# Substitutions in a minibinder against recombination endonuclease VII

The target was recombination endonuclease VII from Streptomyces, or possibly one domain of it.

Target sequence: MQHRRGRGLAPINLDRATAEGRTCSFGGCTRAVSSRGFCTGHYQQQSKGQPLTPLRKKRGQGAVQDMVRRGIIECRRCGEHKPVSEYSKLNASGVARPYCKPCNAEHVRLNNYKVTKEFIDLLLRFQRGNCAVCGDAHTGGRAMAVDHDHACCPGQGSCGNCVRGLVCDTCNRFGLGWYEGLRPELRTFDLLNKYLADPPVKRLRAELALLDE

Starting binder sequence: VSPKELEEMYNFMLNHAKKHPSYLPFLKALAADEEDDEEDESEDAKMMRAMKKFAKEILKMFQ

Computed backbone of the complex, before any changes:
Amino acid sequence: MQHRRGRGLAPINLDRATAEGRTCSFGGCTRAVSSRGFCTGHYQQQSKGQPLTPLRKKRGQGAVQDMVRRGIIECRRCGEHKPVSEYSKLNASGVARPYCKPCNAEHVRLNNYKVTKEFIDLLLRFQRGNCAVCGDAHTGGRAMAVDHDHACCPGQGSCGNCVRGLVCDTCNRFGLGWYEGLRPELRTFDLLNKYLADPPVKRLRAELALLDE
Amino acid sequence: VSPKELEEMYNFMLNHAKKHPSYLPFLKALAADEEDDEEDESEDAKMMRAMKKFAKEILKMFQ
Repeated sequence: MQHRRGRGLAPINLDRATAEGRTCSFGGCTRAVSSRGFCTGHYQQQSKGQPLTPLRKKRGQGAVQDMVRRGIIECRRCGEHKPVSEYSKLNASGVARPYCKPCNAEHVRLNNYKVTKEFIDLLLRFQRGNCAVCGDAHTGGRAMAVDHDHACCPGQGSCGNCVRGLVCDTCNRFGLGWYEGLRPELRTFDLLNKYLADPPVKRLRAELALLDE
Repeated sequence: VSPKELEEMYNFMLNHAKKHPSYLPFLKALAADEEDDEEDESEDAKMMRAMKKFAKEILKMFQ
């Protein structure tokens, strides 16, 4: 389960650590020593020249081990208790952020588009909860697709600057997905042409820039 | 291309034709397009042929 970093000498943690109480030197920290007497989190603070501060308490290692032993883990994002099979990655290194597979997939996907969840939530409100192409209210459990300019960023993900809007699955798959590949003389659907010329992200960013001035 | 995907595409095209008058000129352009490589068995070519067929059918409904 836990990933361990090795170095070329004896097993790591030759510093002042006990077998079970090899704890970080920062007062009040109970995390295991990783390097130079500090846990990974405090060592990173020190190495970056940051003040040593209390780290956010991850679910304790004992609590995570107990959840794994019982086969049920609480997702930190959605709060649901789910079996271990719903988790692909568990982190014991000072930042306890076990996201279930769906929540982790959303996190990875948004990161691949170089956008934050906060920006996407704002964009959704800007679109009034509706698909940016067809205008229908988004219903159901799946998040709307994040559309972006594939001429700018081919393949999965984006630079973040070429994101255009939030669109429903059918407009994404059967509207934008096929329309942009058509020969220019066939691209006569005014609704899609208007969307592509002035997408919601362009309008939202223009309004945000005005607020900063 | 699955029968479910074709049904979803047809419903998308029909619903847009009902809701958006500007979709009809687009359907006319698809229906009039005579470029067709019937030997092309790629999924993109099959989908394009289906779109042209559906465009012709839907236009008949909107005389």

All structures and effects on binding were computed, not measured.

## The surface around target Phe189

The first mutant, H20F + F26Y, was predicted to bind far more tightly than the starting binder and became the running best. Binder Phe20 kept the histidine's contacts with target Phe189 and Leu191 and also reached Cys134. Binder Tyr26 still lay against target Tyr179, Leu182 and Phe189, but left Leu186. Elsewhere, binder Glu5 met target Phe174, and binder Lys19 formed a hydrogen bond to the backbone of target Cys134. A nonpolar ring at position 20 plausibly suited its hydrophobic neighbours, although this mutant could not separate the two substitutions.

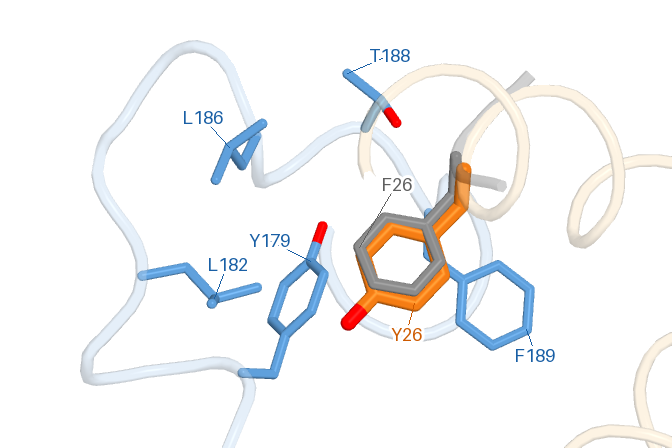
F26Y, with the old side chain in gray, the new one in orange, and target Tyr179, Leu182, Leu186, Thr188 and Phe189 in blue. The close-ups each come from a single predicted structure, whose polar contacts are dashed; some don't hold up in repeat predictions, and the text doesn't count them.

S22A left predicted affinity about the same and was not kept. Ser22, in the binder's second helix, had only grazed target residues 188 to 191. Alanine rested against target Phe189, and binder Met9 reached target Trp178, without evident benefit.

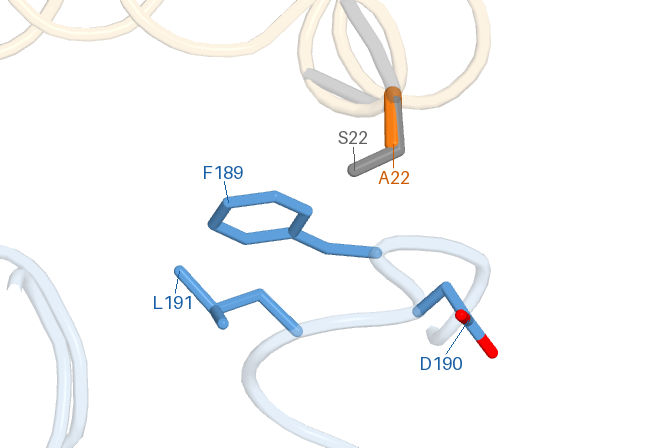
S22A beside target Phe189, Asp190 and Leu191.

## The binder's first and second helices

With F12W + Y26F, the modelled interaction got weaker. Binder Trp12 covered target Thr170, Cys171, Phe174 and Gly175, as phenylalanine had, and added a hydrogen bond to the Thr170 backbone. Binder Phe26 regained target Leu186. These added contacts did not explain the decline.

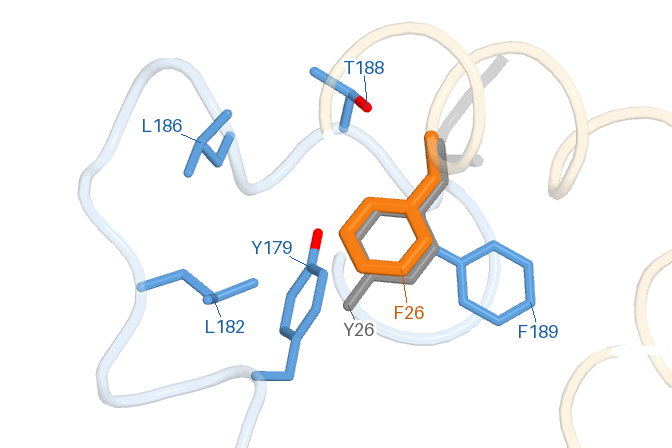
Y26F among target Tyr179, Leu182, Leu186 and Phe189.

Predicted affinity fell sharply for M9W + F12R. In the running best, binder Met9 and Phe12 both leaned on target Phe174, but the mutant could not be placed reliably, so its contacts were unknown. Burying a charge at position 12, crowding at position 9, or both could have been responsible.

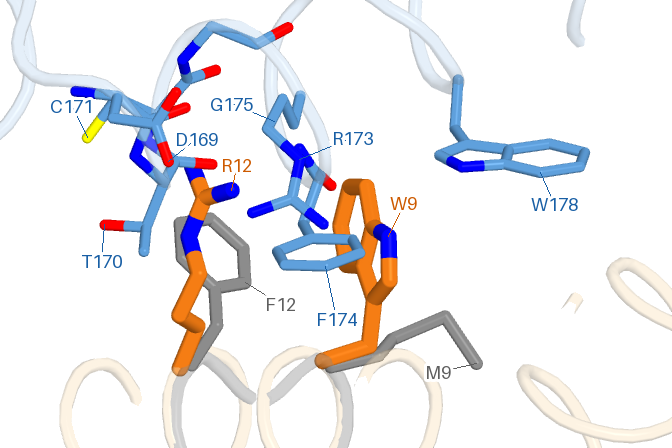
M9W + F12R laid onto the running best's pose, near target Thr170, Cys171, Arg173, Phe174 and Trp178.

E8M + Y26G was predicted to bind far more weakly. Binder Met8 still touched target Phe174 but could not replace the glutamate's salt bridge to target Arg173. Binder Gly26, lacking a side chain, gave up target Tyr179 and Leu182 and only skimmed Thr188 and Phe189. Binder His16 and Phe20 also lost their packing against target Phe189, and binder Lys19 its backbone hydrogen bond. New contacts from binder Met9 and Leu27 did not compensate. Glycine may additionally have destabilized the second helix.

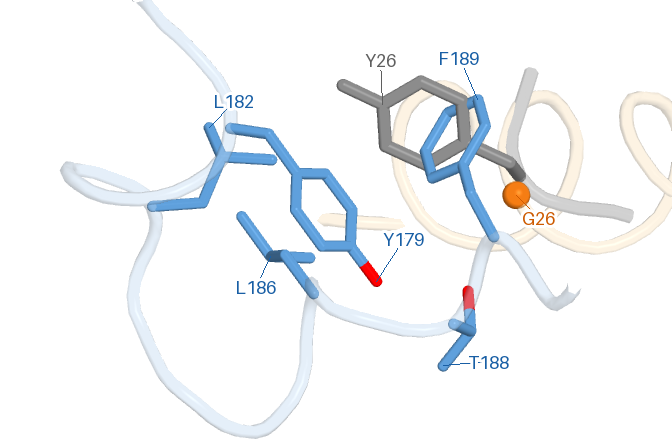
Y26G facing target Tyr179, Leu182, Thr188 and Phe189.

## The binder's N terminus and the loop at position 20

V1P raised predicted affinity and was carried into the running best. Neither valine nor proline made lasting contact with the target, although binder Met9 gained target Trp178. The effect was presumably indirect, and that contact was an incomplete explanation, since it had also appeared with S22A.

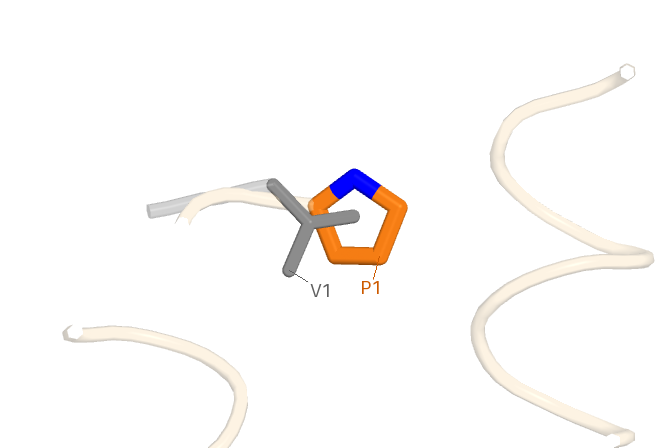
V1P, with no target residue close enough to be drawn.

The F20Y mutant was predicted to bind worse than this new running best. Binder Tyr20 retained target Phe189 and Leu191 but lost Cys134, whose backbone also lost its hydrogen bond from binder Lys19. The only addition was a hydroxyl, which suggested that the site tolerated extra polarity or length poorly.

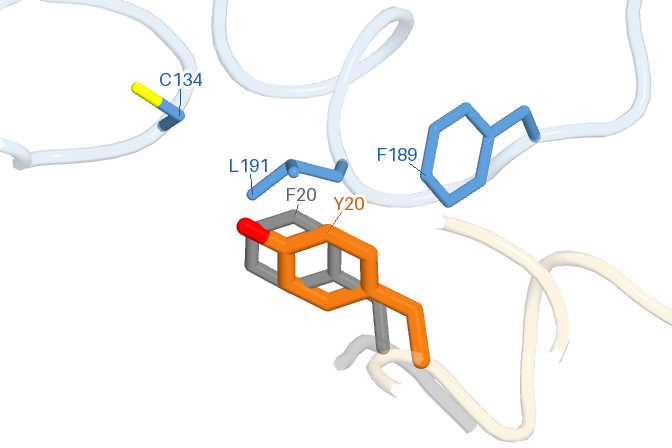
F20Y beside target Cys134, Phe189 and Leu191.

F20E + M48E weakened the modelled interaction. Binder Glu20 lost target Cys134 and scarcely reached Phe189 and Leu191, while binder Glu48, in the third helix, lost the methionine's contact with target Leu182. Binder Ser22 gained a hydrogen bond to the backbone of target Asp190, but binder Lys19 lost its bond to target Cys134 and binder Met9 left target Trp178. Both substitutions put charge beside hydrophobic surface, so either could have been costly.

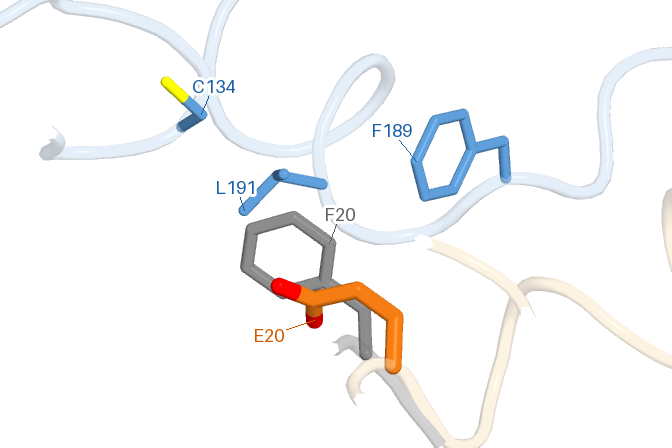
F20E beside target Cys134, Phe189 and Leu191.

## The helical surface at target Phe174 and Trp178

Predicted affinity fell with M9S. Binder Met9 had spanned target Phe174 and Trp178, whereas serine reached only Phe174. A long, flexible, nonpolar side chain probably fitted these two rings better than a short polar one.

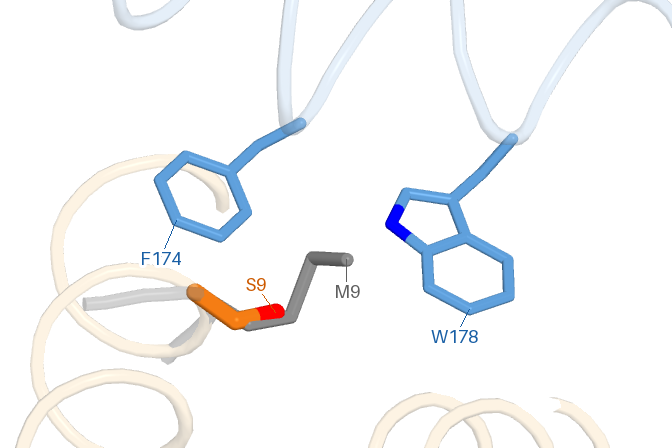
M9S next to target Phe174 and Trp178.

F12W + Y26F, repeated with Pro1 present, was again predicted to bind more weakly. Binder Trp12 once more hydrogen-bonded to the backbone of target Thr170, and binder Phe26 touched target Leu186. This time binder Met9 lost target Trp178, possibly because the larger indole disturbed neighbouring packing.

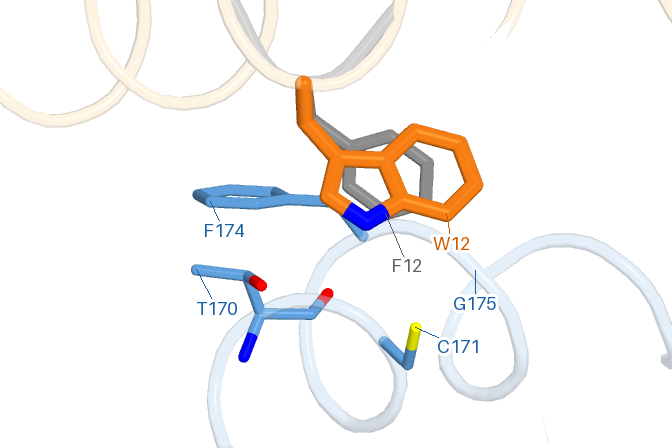
F12W against target Thr170, Cys171, Phe174 and Gly175.

The modelled interaction got stronger with H16M + M48I, and both substitutions joined the running best. Binder His16 had only brushed target Cys134, Cys171 and Phe189, while methionine settled against Phe189. At binder position 48, the contact shifted from target Leu182 to Trp178. Better hydrophobic packing at either site may have outweighed a new, potentially repulsive approach of binder Lys52 to target Arg183.

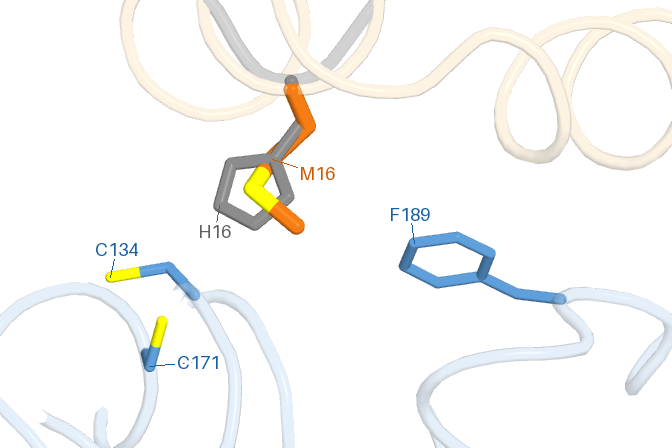
H16M near target Cys134, Cys171 and Phe189.

## The sites flanking target Phe189

Y26F alone left predicted affinity essentially unchanged, so tyrosine stayed. Binder Phe26 held target Tyr179, Leu182 and Phe189 and added Leu186. The hydroxyl thus seemed dispensable. Although the backgrounds differed, this pointed to H20F as the main source of the first mutant's gain, and to F12W as the liability in F12W + Y26F.

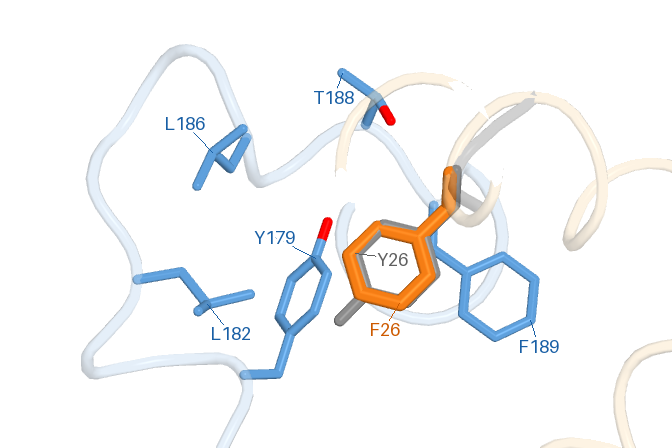
Y26F among target Tyr179, Leu182, Leu186 and Phe189.

F20Y + S22K was predicted to bind worse. Binder Tyr20 traded packing against target Cys134 for a hydrogen bond to its backbone, and binder Lys22 formed a salt bridge with target Asp190, which serine had hardly reached. Binder Met9 and Met51 both lost target Trp178, and binder Lys52 moved away from target Arg183. The new polar contacts apparently did not repay the lost packing.

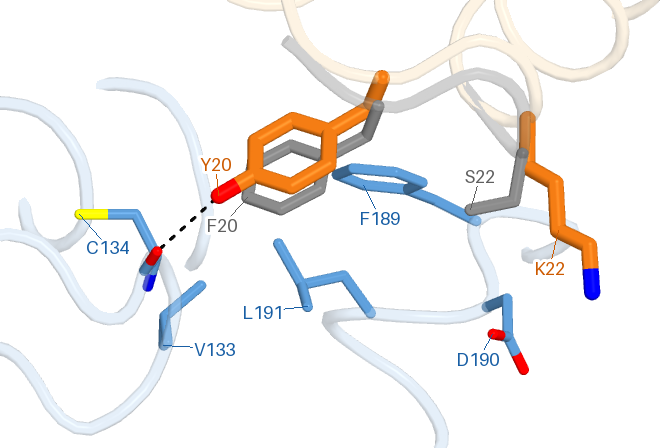
F20Y + S22K near target Cys134, Phe189, Asp190 and Leu191.

Y26V made the modelled interaction far weaker. Binder Val26 touched target Thr188 and Phe189 but no longer reached Tyr179 or Leu182. Glycine had lost the same two partners and phenylalanine had kept them, suggesting that the position needed the reach of an aromatic ring.

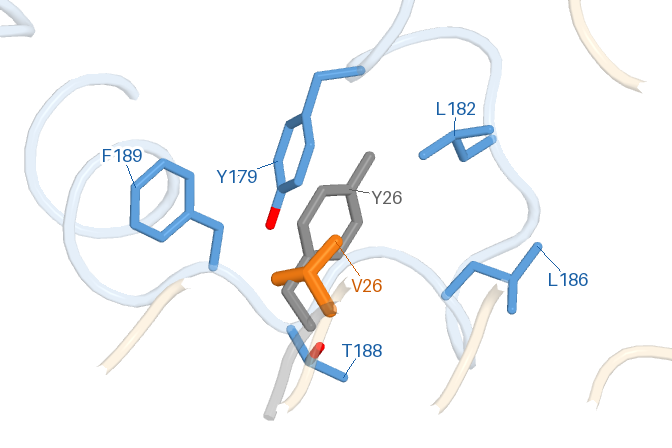
Y26V facing target Tyr179, Leu182, Thr188 and Phe189.

## The patch at target Gly175 and the loop at Arg183

Predicted affinity fell for F12A + E35K. Binder Ala12 kept target Phe174 but lost Thr170, Cys171 and Gly175. In a binder loop, Lys35 still lay against target Arg183, with like charges replacing a salt bridge. Lost packing and repulsion were both plausible causes.

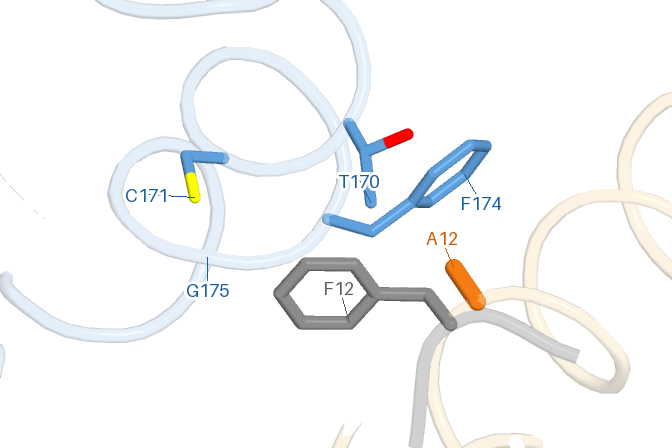
F12A against target Thr170, Cys171, Phe174 and Gly175.

F12Y + Y26F was predicted to bind about as well as the running best and was not adopted. Both new rings kept their predecessors' target partners. Binder position 12 therefore appeared to accept a hydroxyl more readily than position 20 had.

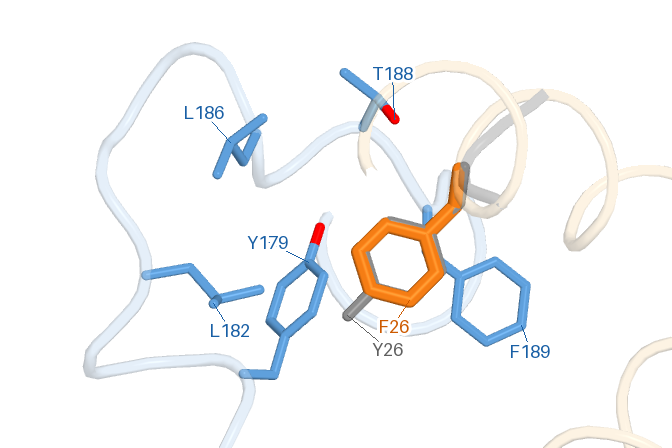
Y26F beside target Tyr179, Leu182 and Phe189.

With E35Y, the modelled interaction held steady, and glutamate was retained. Binder Tyr35 lay against target Arg183 without a salt bridge, suggesting that this ion pair contributed little or that the ring made up for it.

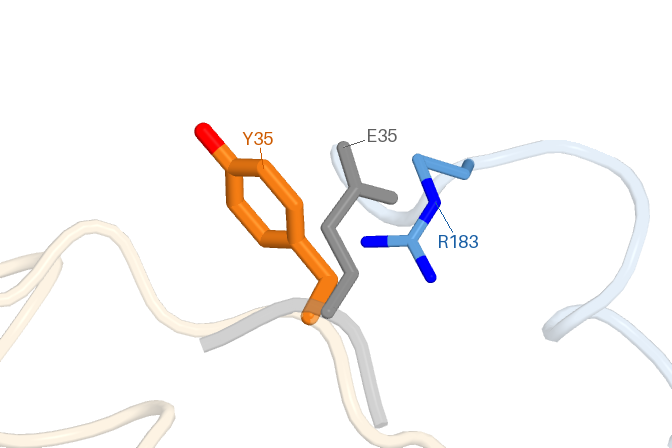
E35Y next to target Arg183.

## The whole interface

The best design overall carried V1P + H16M + H20F + F26Y + M48I and was predicted to bind far more tightly than the start, through a confidently modelled interface.

Final binder sequence: PSPKELEEMYNFMLNMAKKFPSYLPYLKALAADEEDDEEDESEDAKMIRAMKKFAKEILKMFQ

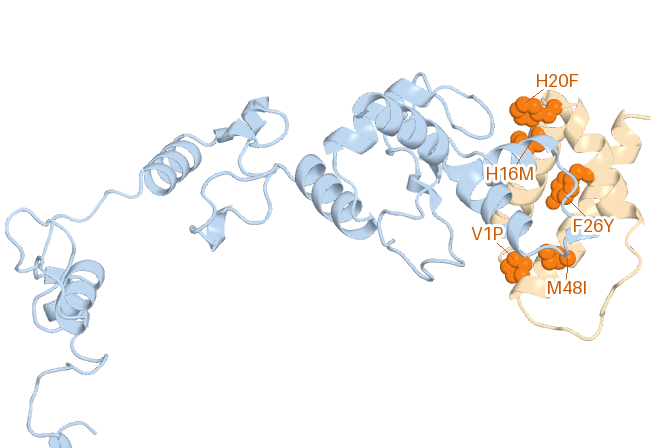
The final complex, with the target in pale blue, the binder in pale orange, and side chains that differ from the start as orange spheres.

The predictions favored a hydrophobic binder face covering target Phe174, Trp178 and Phe189, built around three rings: phenylalanine at binder position 20, and phenylalanine or tyrosine at 12 and 26. They also favored methionine at 9, Met16 and Ile48 as tested together, and Pro1 outside the interface. Binder Tyr23, Met47 and Met51 added packing, and binder Glu8, Lys19 and Asp33 paired with target Arg173, Asp136 and Arg183, respectively, though none of these was varied alone.

The clearest substitutions to avoid were valine at 26, tyrosine at 20 and serine at 9. Paired substitutions also cast doubt on glycine at 26, on alanine or tryptophan at 12, and on charges at 12, 20 or 48. Across the series, the predictions favored preserving close nonpolar packing over adding hydrogen bonds or salt bridges at its expense.